Fitting a helical minibinder to a phage tail assembly chaperone

The site on this phage tail assembly chaperone from Ktedonobacterales poses a problem of mixed chemistry. Its helices expose leucines, a valine and a tryptophan alongside polar and charged side chains. A binder must cover the greasy surface without burying polar groups that have no partner.

Target sequence: MSWQIIHRVLGLALVDTTFWQALQNDPRTALREGGFQLTEKEQEAFCNLPRNNLSELSQQLLESLPAE

Starting binder, 93 residues: SEEEKERERLIRELKSRFLSKFKVLVKKINSGEIVVDKEISKLILEFIRINIEDIDKLIEEKRDKLTEEDVEKKSEEIKKRFEELLEKIKKLQ

Co-folded model of the target and the binder:
């Protein structure tokens, strides 16, 4: 269920600047240390998309992942 | 199938309606209109959690019977919750 976990990650990044910076620098480590249990495919989505802007990242994640 | 494509469109539309509120929060935080502290962080995270769970519940309950009307009704609920969130934040600042 990728939509819930993805948006919990984005919510944390929104309110926690340290986590957002960690996600920008090393998304796999940030996700693991944050306690998020993502599949490899979900982690690849975070890694393969530009992480300069949280709004753009959130829009691109919505577009790149299955509707369900 | 044509029915499955319509369902997928409605799901993406509903999630996009929620995402539009997320983007407003990003903009307000980046501009300094909202200054996040511990209390405001809790309010924002709760708003996000409630609406994600509510969207998932609607999708699961309706399955193949999800309609445009369902999406519009849920979108109005999300909008109302967002307006209430902004009012609570304003009172704390």
């Amino acid at each position: 269920m990728s939509w819930q976990i993805i948006h919990r990650v984005l919510g944390l990044a929104l309110v926690d600047t340290t986590f957002w910076q960690a996600l920008q620098n090393d998304p796999r480590t940030a996700l693991r240390e944050g306690g998020f249990q993502l599949t490899e495919k979900e982690q690849e989505a975070f890694c393969n998309l530009p992480r300069n802007n949280l709004s753009e990242l959130s829009q691109q994640l919505l577009e790149s992942l299955p509707a369900e | 199938s044509e029915e499955e494509k319509e369902r997928e469109r409605l799901i993406r539309e509903l999630k996009s309606r929620f995402l539009s509120k997320f983007k407003v929060l990003v903009k307000k935080i980046n501009s300094g209109e909202i200054v996040v502290d511990k209390e405001i962080s809790k309010l924002i995270l709760e708003f996000i959690r409630i609406n994600i769970e509510d969207i998932d519940k609607l999708i699961e309950e309706k399955r193949d019977k999800l309609t445009e009307e369902d999406v519009e009704k849920k979108s109005e609920e999300i909008k109302k919750r967002f307006e209430e969130l902004l009012e609570k934040i304003k009172k704390l600042q």

All structures and outcomes here come from computer prediction, and none has been tested by experiment. Substitutions are always in the binder, whose first and second helices face the site.

1. Problem: Binder Lys23 hydrogen-bonds to target Gln59, Ile29 rests on target Leu14, and Asp56 hydrogen-bonds to target Trp3 and Gln4. Is predicted binding lost with p.Lys23Leu + p.Ile29Val + p.Asp56Glu? Solution: No, it's gained, and all three are kept. Leu23 lies against target Ser55 and Gln59, Val29 still meets Leu14, and the longer Glu56 keeps its hydrogen bonds while also leaning on Trp3. The added packing may help, though no single substitution can take the credit.

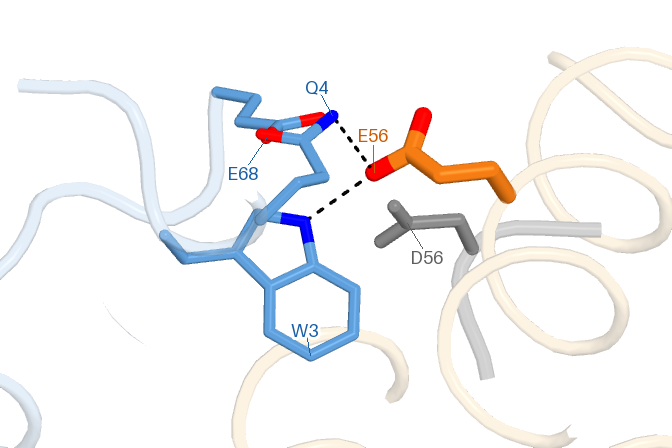
Close-up of p.Asp56Glu with target Trp3, Gln4 and Glu68, showing the old side chain in gray, the new one in orange and target residues in blue. These views use one predicted model apiece and draw its polar contacts as dashes; the description keeps to bonds found in a majority of the models.

2. Problem: Binder Phe22 covers target His7, Leu10, Gly11, Leu14 and Ser58, Glu53 grazes target Arg8, and Ile55 touches target Trp3. Is the p.Phe22Gln + p.Glu53Gln + p.Ile55Gln variant predicted to bind worse than the best design so far? Solution: Yes, far worse, and no reliable complex emerges. Polar amides are probably poor replacements for the hydrophobic ring and isoleucine.

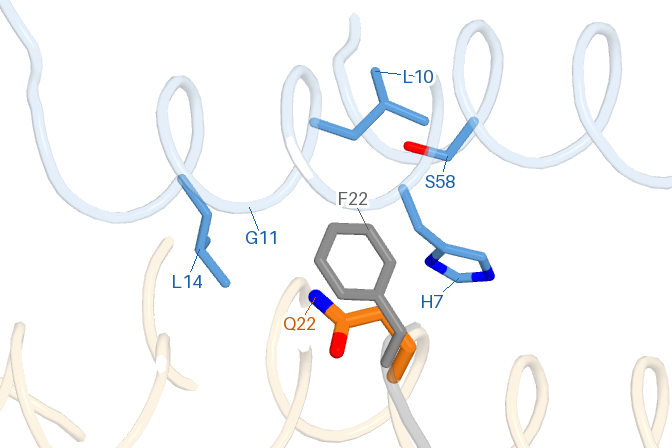
p.Phe22Gln laid onto the earlier design's pose, with target His7, Leu10, Gly11, Leu14 and Ser58.

3. Problem: Binder Ile11 touches target Ala67, Leu19 meets target Leu62 and Glu63, and Arg49 brushes target Arg8. Is p.Ile11Val + p.Leu19Glu + p.Arg49Glu a predicted gain-of-affinity combination? Solution: Yes, modelled affinity improves, and the set is carried forward. Val11 makes little contact, but Glu19 hydrogen-bonds to target Trp3 and Glu49 forms a salt bridge with Arg8. Turning a like-charge pairing into an attraction plausibly contributes.

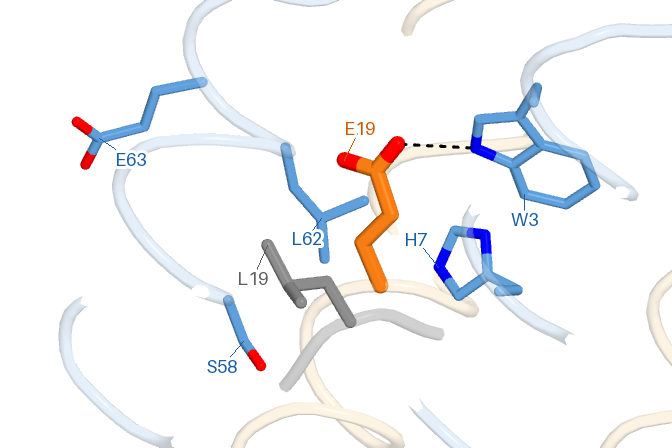
p.Leu19Glu with target Trp3, His7, Leu62 and Glu63.

4. Problem: Binder Leu23 touches target Ser58, Gln59 and Leu62, Leu25 skims target Leu14, and Leu45 covers target Gly11 and Val15. Is predicted binding lost with p.Leu23Ile + p.Leu25Met + p.Leu45Phe? Solution: Yes, it declines sharply. Ile23 keeps the same neighbours and Met25 reaches Leu14, but Phe45 leaves Gly11 and Val15 and only grazes target Leu12. The ring may not fit where leucine does.

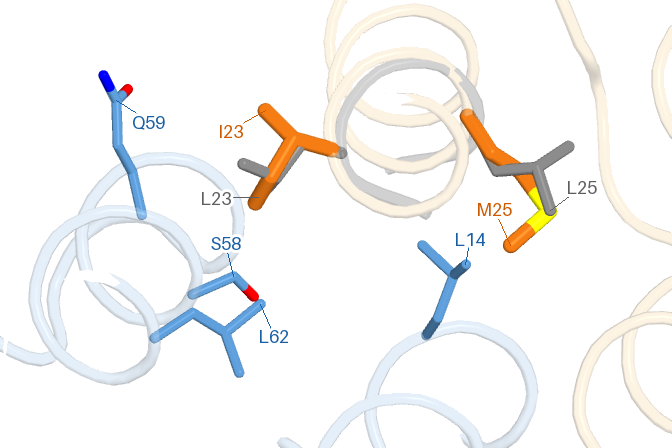
p.Leu23Ile and p.Leu25Met with target Leu14, Ser58, Gln59 and Leu62.

5. Problem: Binder Asn30 hardly reaches target Asn53 and Ser55, while Ile52 lies on target Trp3, Gln4, His7 and Arg8. Is the p.Asn30Gln + p.Ile52Thr variant predicted to bind worse? Solution: No, it is better, and becomes the best design so far. Gln30 hydrogen-bonds to Asn53 and rests on Ser55. Thr52 keeps most of the old packing and adds a hydrogen bond to Gln4. Extra reach and a hydroxyl seem to suit these polar patches.

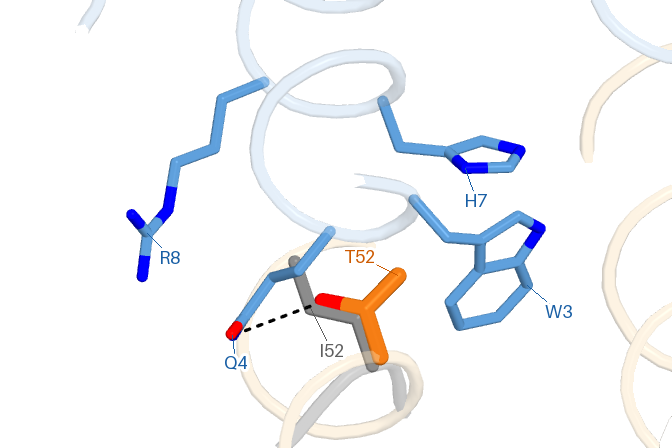
p.Ile52Thr with target Trp3, Gln4, His7 and Arg8.

6. Problem: Binder Lys15 touches target Trp3 and hydrogen-bonds to the target backbone at Ala67. Binder Phe18 lies on target Trp3 and His7, and Phe22 on His7 and Leu10. Does p.Lys15Arg + p.Phe18Pro + p.Phe22Trp raise predicted affinity? Solution: No, it greatly reduces it, leaving no trustworthy docked structure. Proline probably disrupts the first helix, and tryptophan may crowd the interface.

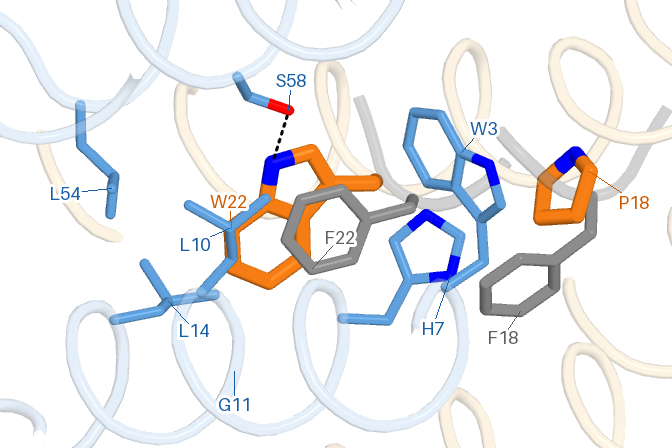
p.Phe22Trp and p.Phe18Pro with target Trp3, His7, Leu10 and Leu14.

7. Problem: Binder Leu23 touches target Ser58, and Glu49 pairs with target Gln4 and Arg8. Is predicted binding lost with p.Leu23Ser + p.Glu49Trp? Solution: Yes, it declines. Ser23 has no lasting contact, and Trp49 lies against Arg8 but cannot form a salt bridge. Binder Gln30 also lets go of target Asn53, so several losses may add up.

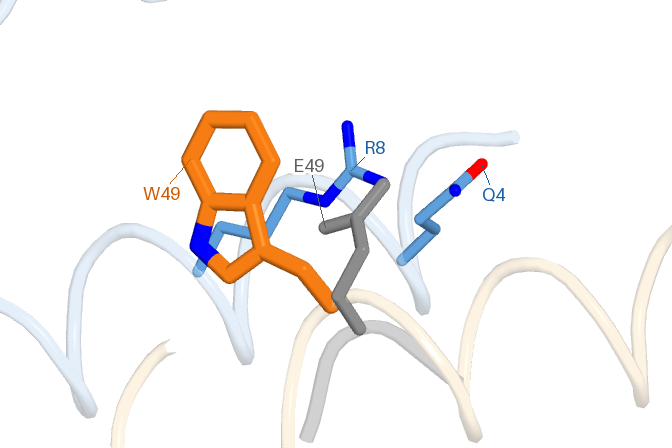
p.Glu49Trp with target Gln4 and Arg8.

8. Problem: Binder Arg7 grazes target Glu68, Phe22 sits on target His7 and Leu10, and Ser41 meets target Val15. Is the p.Arg7Ile + p.Phe22Leu + p.Ser41Val variant predicted to bind worse? Solution: Yes, much worse. Ile7 drops out of contact, while Leu22 and Val41 keep the old partners. Binder Gln30 and Thr52 lose their hydrogen bonds, but the local contacts hardly explain so large a fall.

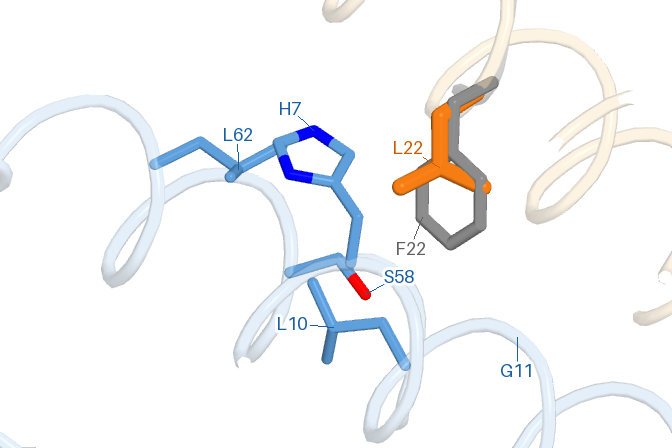
p.Phe22Leu with target His7, Leu10 and Gly11.

9. Problem: Binder Gln30 hydrogen-bonds to target Asn53, Leu45 covers target Gly11 and Val15, and Thr52 hydrogen-bonds to target Gln4. Is p.Gln30Trp + p.Leu45Asn + p.Thr52Trp a predicted gain-of-affinity combination? Solution: No, modelled affinity falls steeply, and the binder cannot be placed with confidence. Bulky rings at polar spots and an amide at a greasy one probably mismatch the surface.

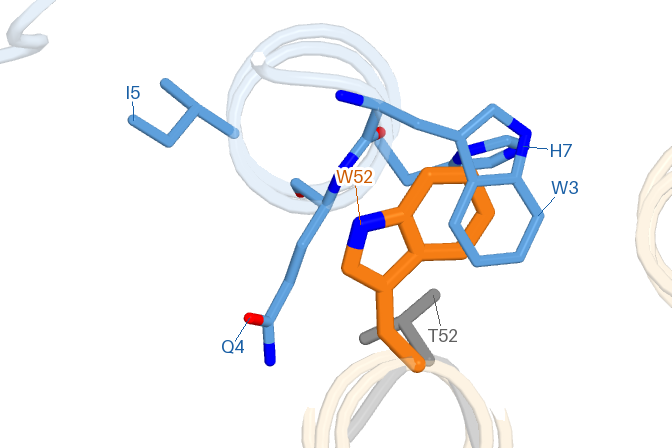
p.Thr52Trp laid onto the earlier design's pose, with target Trp3, Gln4 and His7.

10. Problem: Binder Val11 and Arg12 skim the target's tail around Ala67, and Lys15 contacts target Trp3 and the Ala67 backbone. Is predicted binding lost with p.Val11Phe + p.Arg12Leu + p.Lys15Arg? Solution: Yes, it weakens. Phe11 and Leu12 settle on Ala67, Phe11 also reaches Trp3, and Arg15 bonds to the target backbone at Pro66. Binder Glu19 loses Trp3 and Thr52 its bond to target Gln4, which may outweigh the new packing.

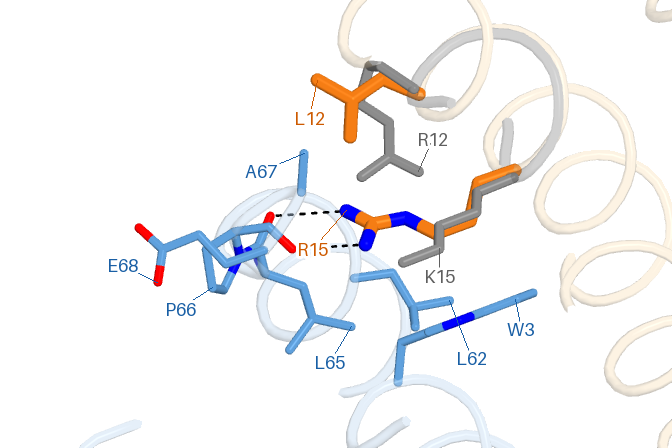
p.Lys15Arg and p.Arg12Leu with target Trp3, Pro66 and Ala67.

11. Problem: Binder Leu45 covers target Gly11 and Val15, and Thr52 sits among target Trp3, Gln4 and His7. Is the p.Leu45Ser + p.Thr52His variant predicted to bind worse? Solution: Yes, it is worse. His52 hydrogen-bonds to His7 in place of Gln4, and binder Phe18 and Glu19 leave Trp3. Ser45 makes no stable contact, probably being too short to replace leucine.

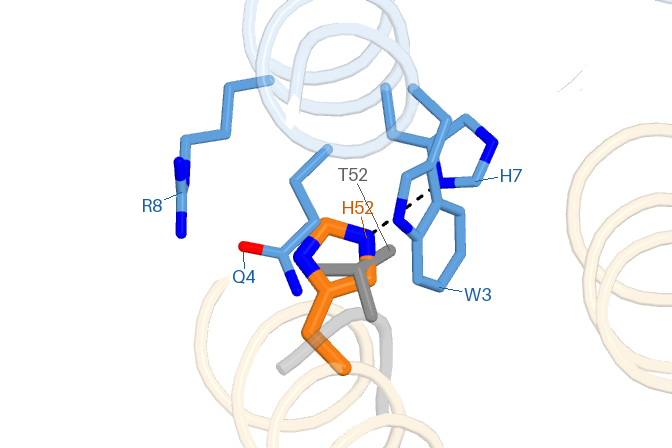
p.Thr52His with target Trp3, Gln4 and His7.

12. Problem: Binder Lys27 brushes target Ser55, and Lys38 has no regular partner on the target. Does p.Lys27Glu + p.Lys38Pro raise predicted affinity? Solution: No, it is essentially unchanged, and the pair is not kept. Glu27 still only brushes Ser55, and Pro38 stays clear. Both positions seem too peripheral for these changes to matter.

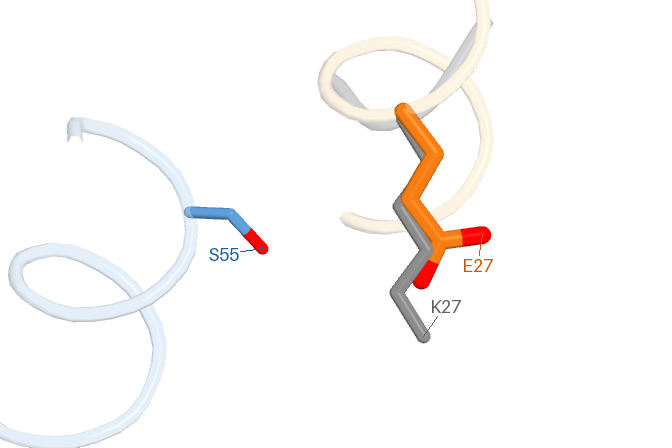
p.Lys27Glu with target Ser55.

13. Problem: Binder Leu23 rests on target Ser58, and Glu49 bonds to target Gln4 and Arg8. Is predicted binding lost with p.Leu23Pro + p.Glu49Arg? Solution: Yes, it drops heavily. Pro23 just grazes target Ser55, Arg49 loses the salt bridge, and binder Phe22 shifts off target His7. A distorted helix and a positive charge near Arg8 are both likely costs.

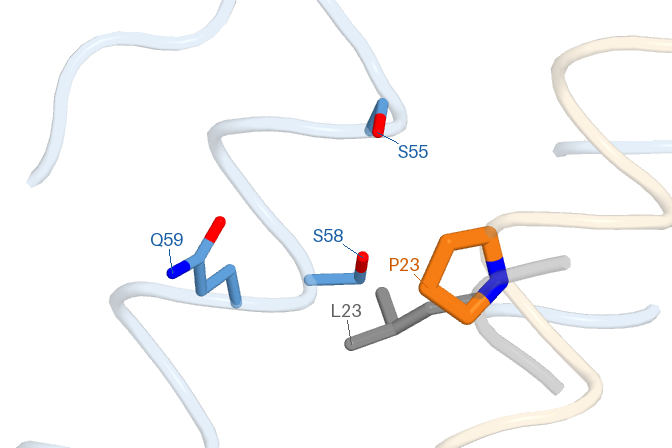
p.Leu23Pro with target Ser55, Ser58 and Gln59.

14. Problem: Binder Gln30 contacts target Asn53 and Ser55, Glu46 has no lasting target contact, and Glu49 pairs with target Gln4 and Arg8. Is the p.Gln30Asn + p.Glu46Asp + p.Glu49Arg variant predicted to bind worse? Solution: Yes, it is worse. Asp46 remains unengaged, Asn30 appears too short to reach Asn53, and Arg49 only skims Gln4. Restoring the starting residues at 30 and 49 removes polar links formed in earlier trials.

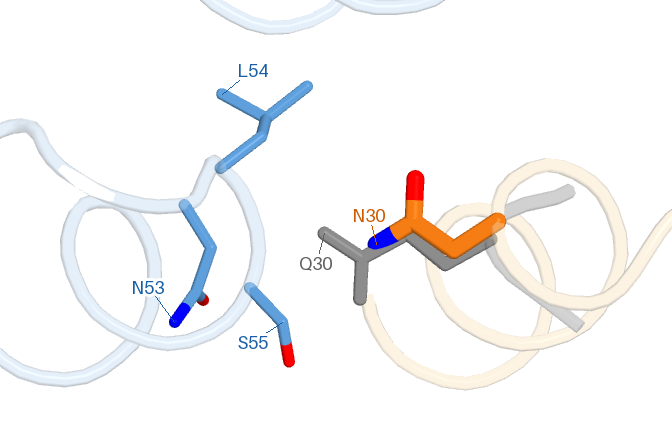
p.Gln30Asn with target Asn53, Leu54 and Ser55.

15. Problem: Binder Arg12 lightly touches target Leu62 and the tail beyond it, while Glu49 bonds to target Gln4 and Arg8. Is p.Arg12Gln + p.Glu49Gln a predicted gain-of-affinity pair? Solution: No, it reduces modelled affinity. Gln12 rests on target Ala67, but Gln49 loses both polar links, and binder Thr52 its bond to Gln4. Glutamine has nearly glutamate's shape, suggesting that charge matters at 49, although position 12 changes too.

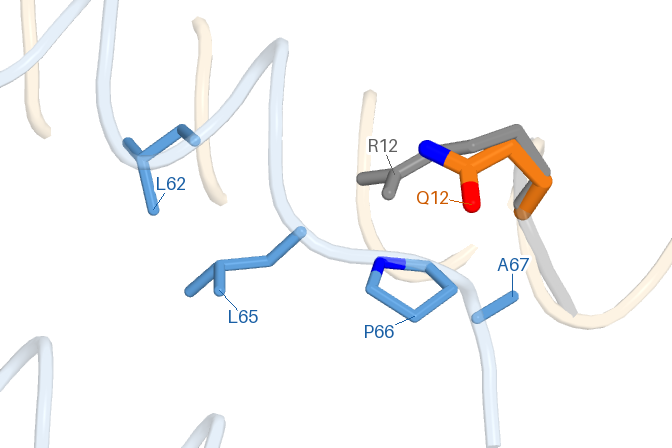
p.Arg12Gln with target Leu62, Leu65, Pro66 and Ala67.

16. Problem: Binder Lys15 contacts target Trp3 and Ala67, Leu25 skims target Leu14, and Val26 nestles against target Leu14, Leu54 and Ser55. Is predicted binding lost with p.Lys15Trp + p.Leu25Tyr + p.Val26Trp? Solution: Yes, by a wide margin. The new rings all touch the target, but Trp15 lacks the bond to Ala67, and binder Phe18, Glu19 and Val29 lose contacts. The added bulk may displace these neighbours.

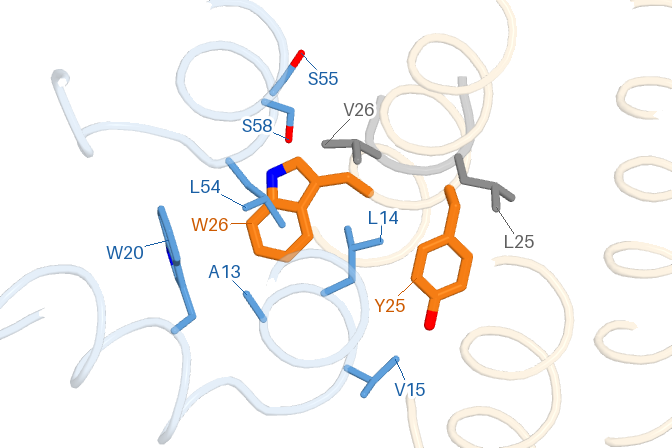
p.Val26Trp and p.Leu25Tyr with target Leu14, Leu54 and Ser55.

17. Problem: Binder Glu8 sits near the like-charged target Glu68, Val26 meets target Leu14, Leu54 and Ser55, and the loop's Val36 touches target Val15. Is the p.Glu8Val + p.Val26Glu + p.Val36Tyr variant predicted to bind worse? Solution: Yes, far worse. Val8 removes the like-charge pairing, Glu26 hydrogen-bonds to target Ser58, and Tyr36 to target Thr17. However, binder Gln30 loses its contacts, and a carboxylate against leucines is probably costly.

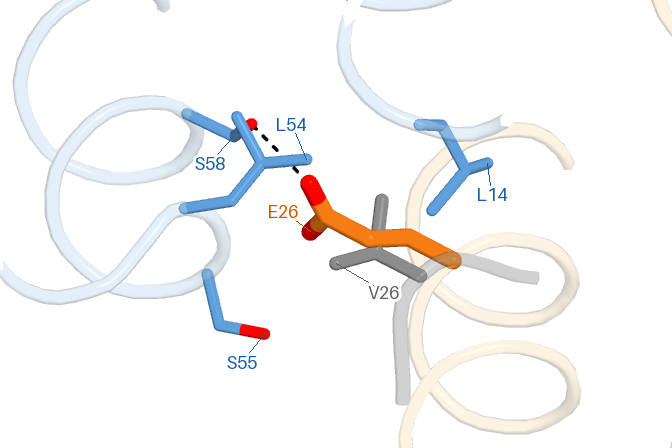
p.Val26Glu with target Leu14, Leu54, Ser55 and Ser58.

18. Problem: Binder Ser41 touches target Val15, Ile48 lies on target His7, and Thr52 hydrogen-bonds to target Gln4. Does p.Ser41Val + p.Ile48Ser + p.Thr52Gln raise predicted affinity? Solution: No, it lowers it greatly. Val41 still meets Val15, but Ser48 scarcely reaches His7, Gln52 lacks the bond to Gln4, and binder Glu49 loses its salt bridge. The second helix seems to lose its grip.

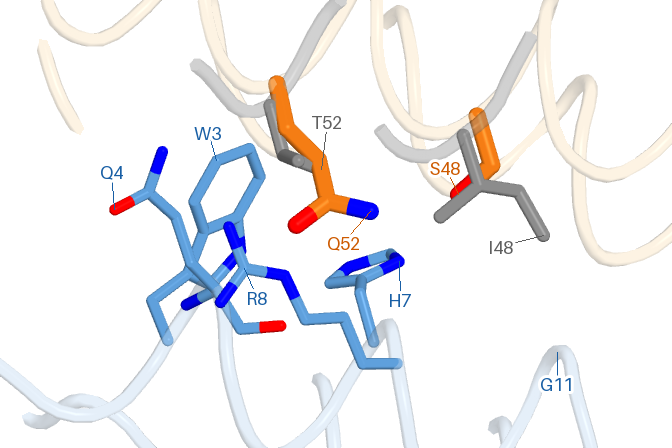
p.Thr52Gln and p.Ile48Ser with target Trp3, Gln4, His7 and Arg8.

19. Problem: Binder Lys15 contacts target Trp3 and Ala67, while Val26 and Val29 both lie on target Leu14. Is predicted binding lost with p.Lys15Val + p.Val26Tyr + p.Val29Met? Solution: Yes, it declines steeply. Tyr26 and Met29 keep the old partners, but Val15 of the binder cannot make lysine's hydrogen bond, and binder Phe18 and Glu19 leave Trp3. As in trial 16, larger residues over Leu14 may unseat the first helix.

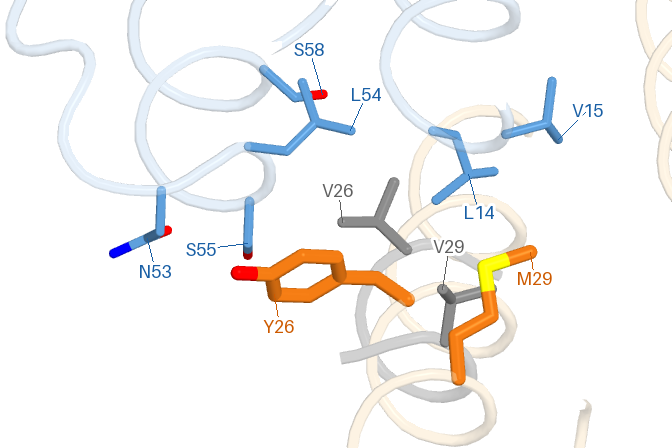
p.Val26Tyr and p.Val29Met with target Leu14, Leu54 and Ser55.

The best design overall comes from trial 5 and carries the substitutions of trials 1, 3 and 5. Its interface is modelled with confidence, and it is predicted to bind far better than the starting design.

Final binder: SEEEKERERLVRELKSRFESKFLVLVKKVQSGEIVVDKEISKLILEFIEINTEDIEKLIEEKRDKLTEEDVEKKSEEIKKRFEELLEKIKKLQ

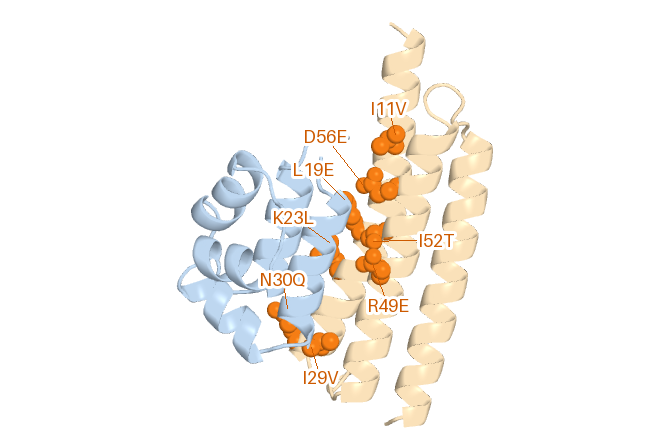
The final complex, with the target pale blue, the binder pale orange and side chains that differ from the start as orange spheres.

What does this target want? Substitutions come in groups here, so preferences at single positions are inferences. The predictions favor a hydrophobic centre. Binder Phe18 and Phe22 cover target Trp3, His7 and Leu10, with Ile48 also on His7. Compact valines at 26 and 29 meet target Leu14, Leu23 rests on target Ser58, and Leu45 covers target Gly11 and Val15, helped on Val15 by binder Val36, Ser41 and Ile44.

Around that centre, the predictions favor well-matched polar partners: an acid at binder 49 for target Arg8, a small hydroxyl at 52 for target Gln4, glutamine at 30 for target Asn53, glutamate at 19 for target Trp3, and lysine at 15 for the target backbone at Ala67. They disfavor proline within the first helix, large rings at binder 26, 45 or 52, polar residues at 22, 26, 45 or 48, and a neutral or positive side chain at 49.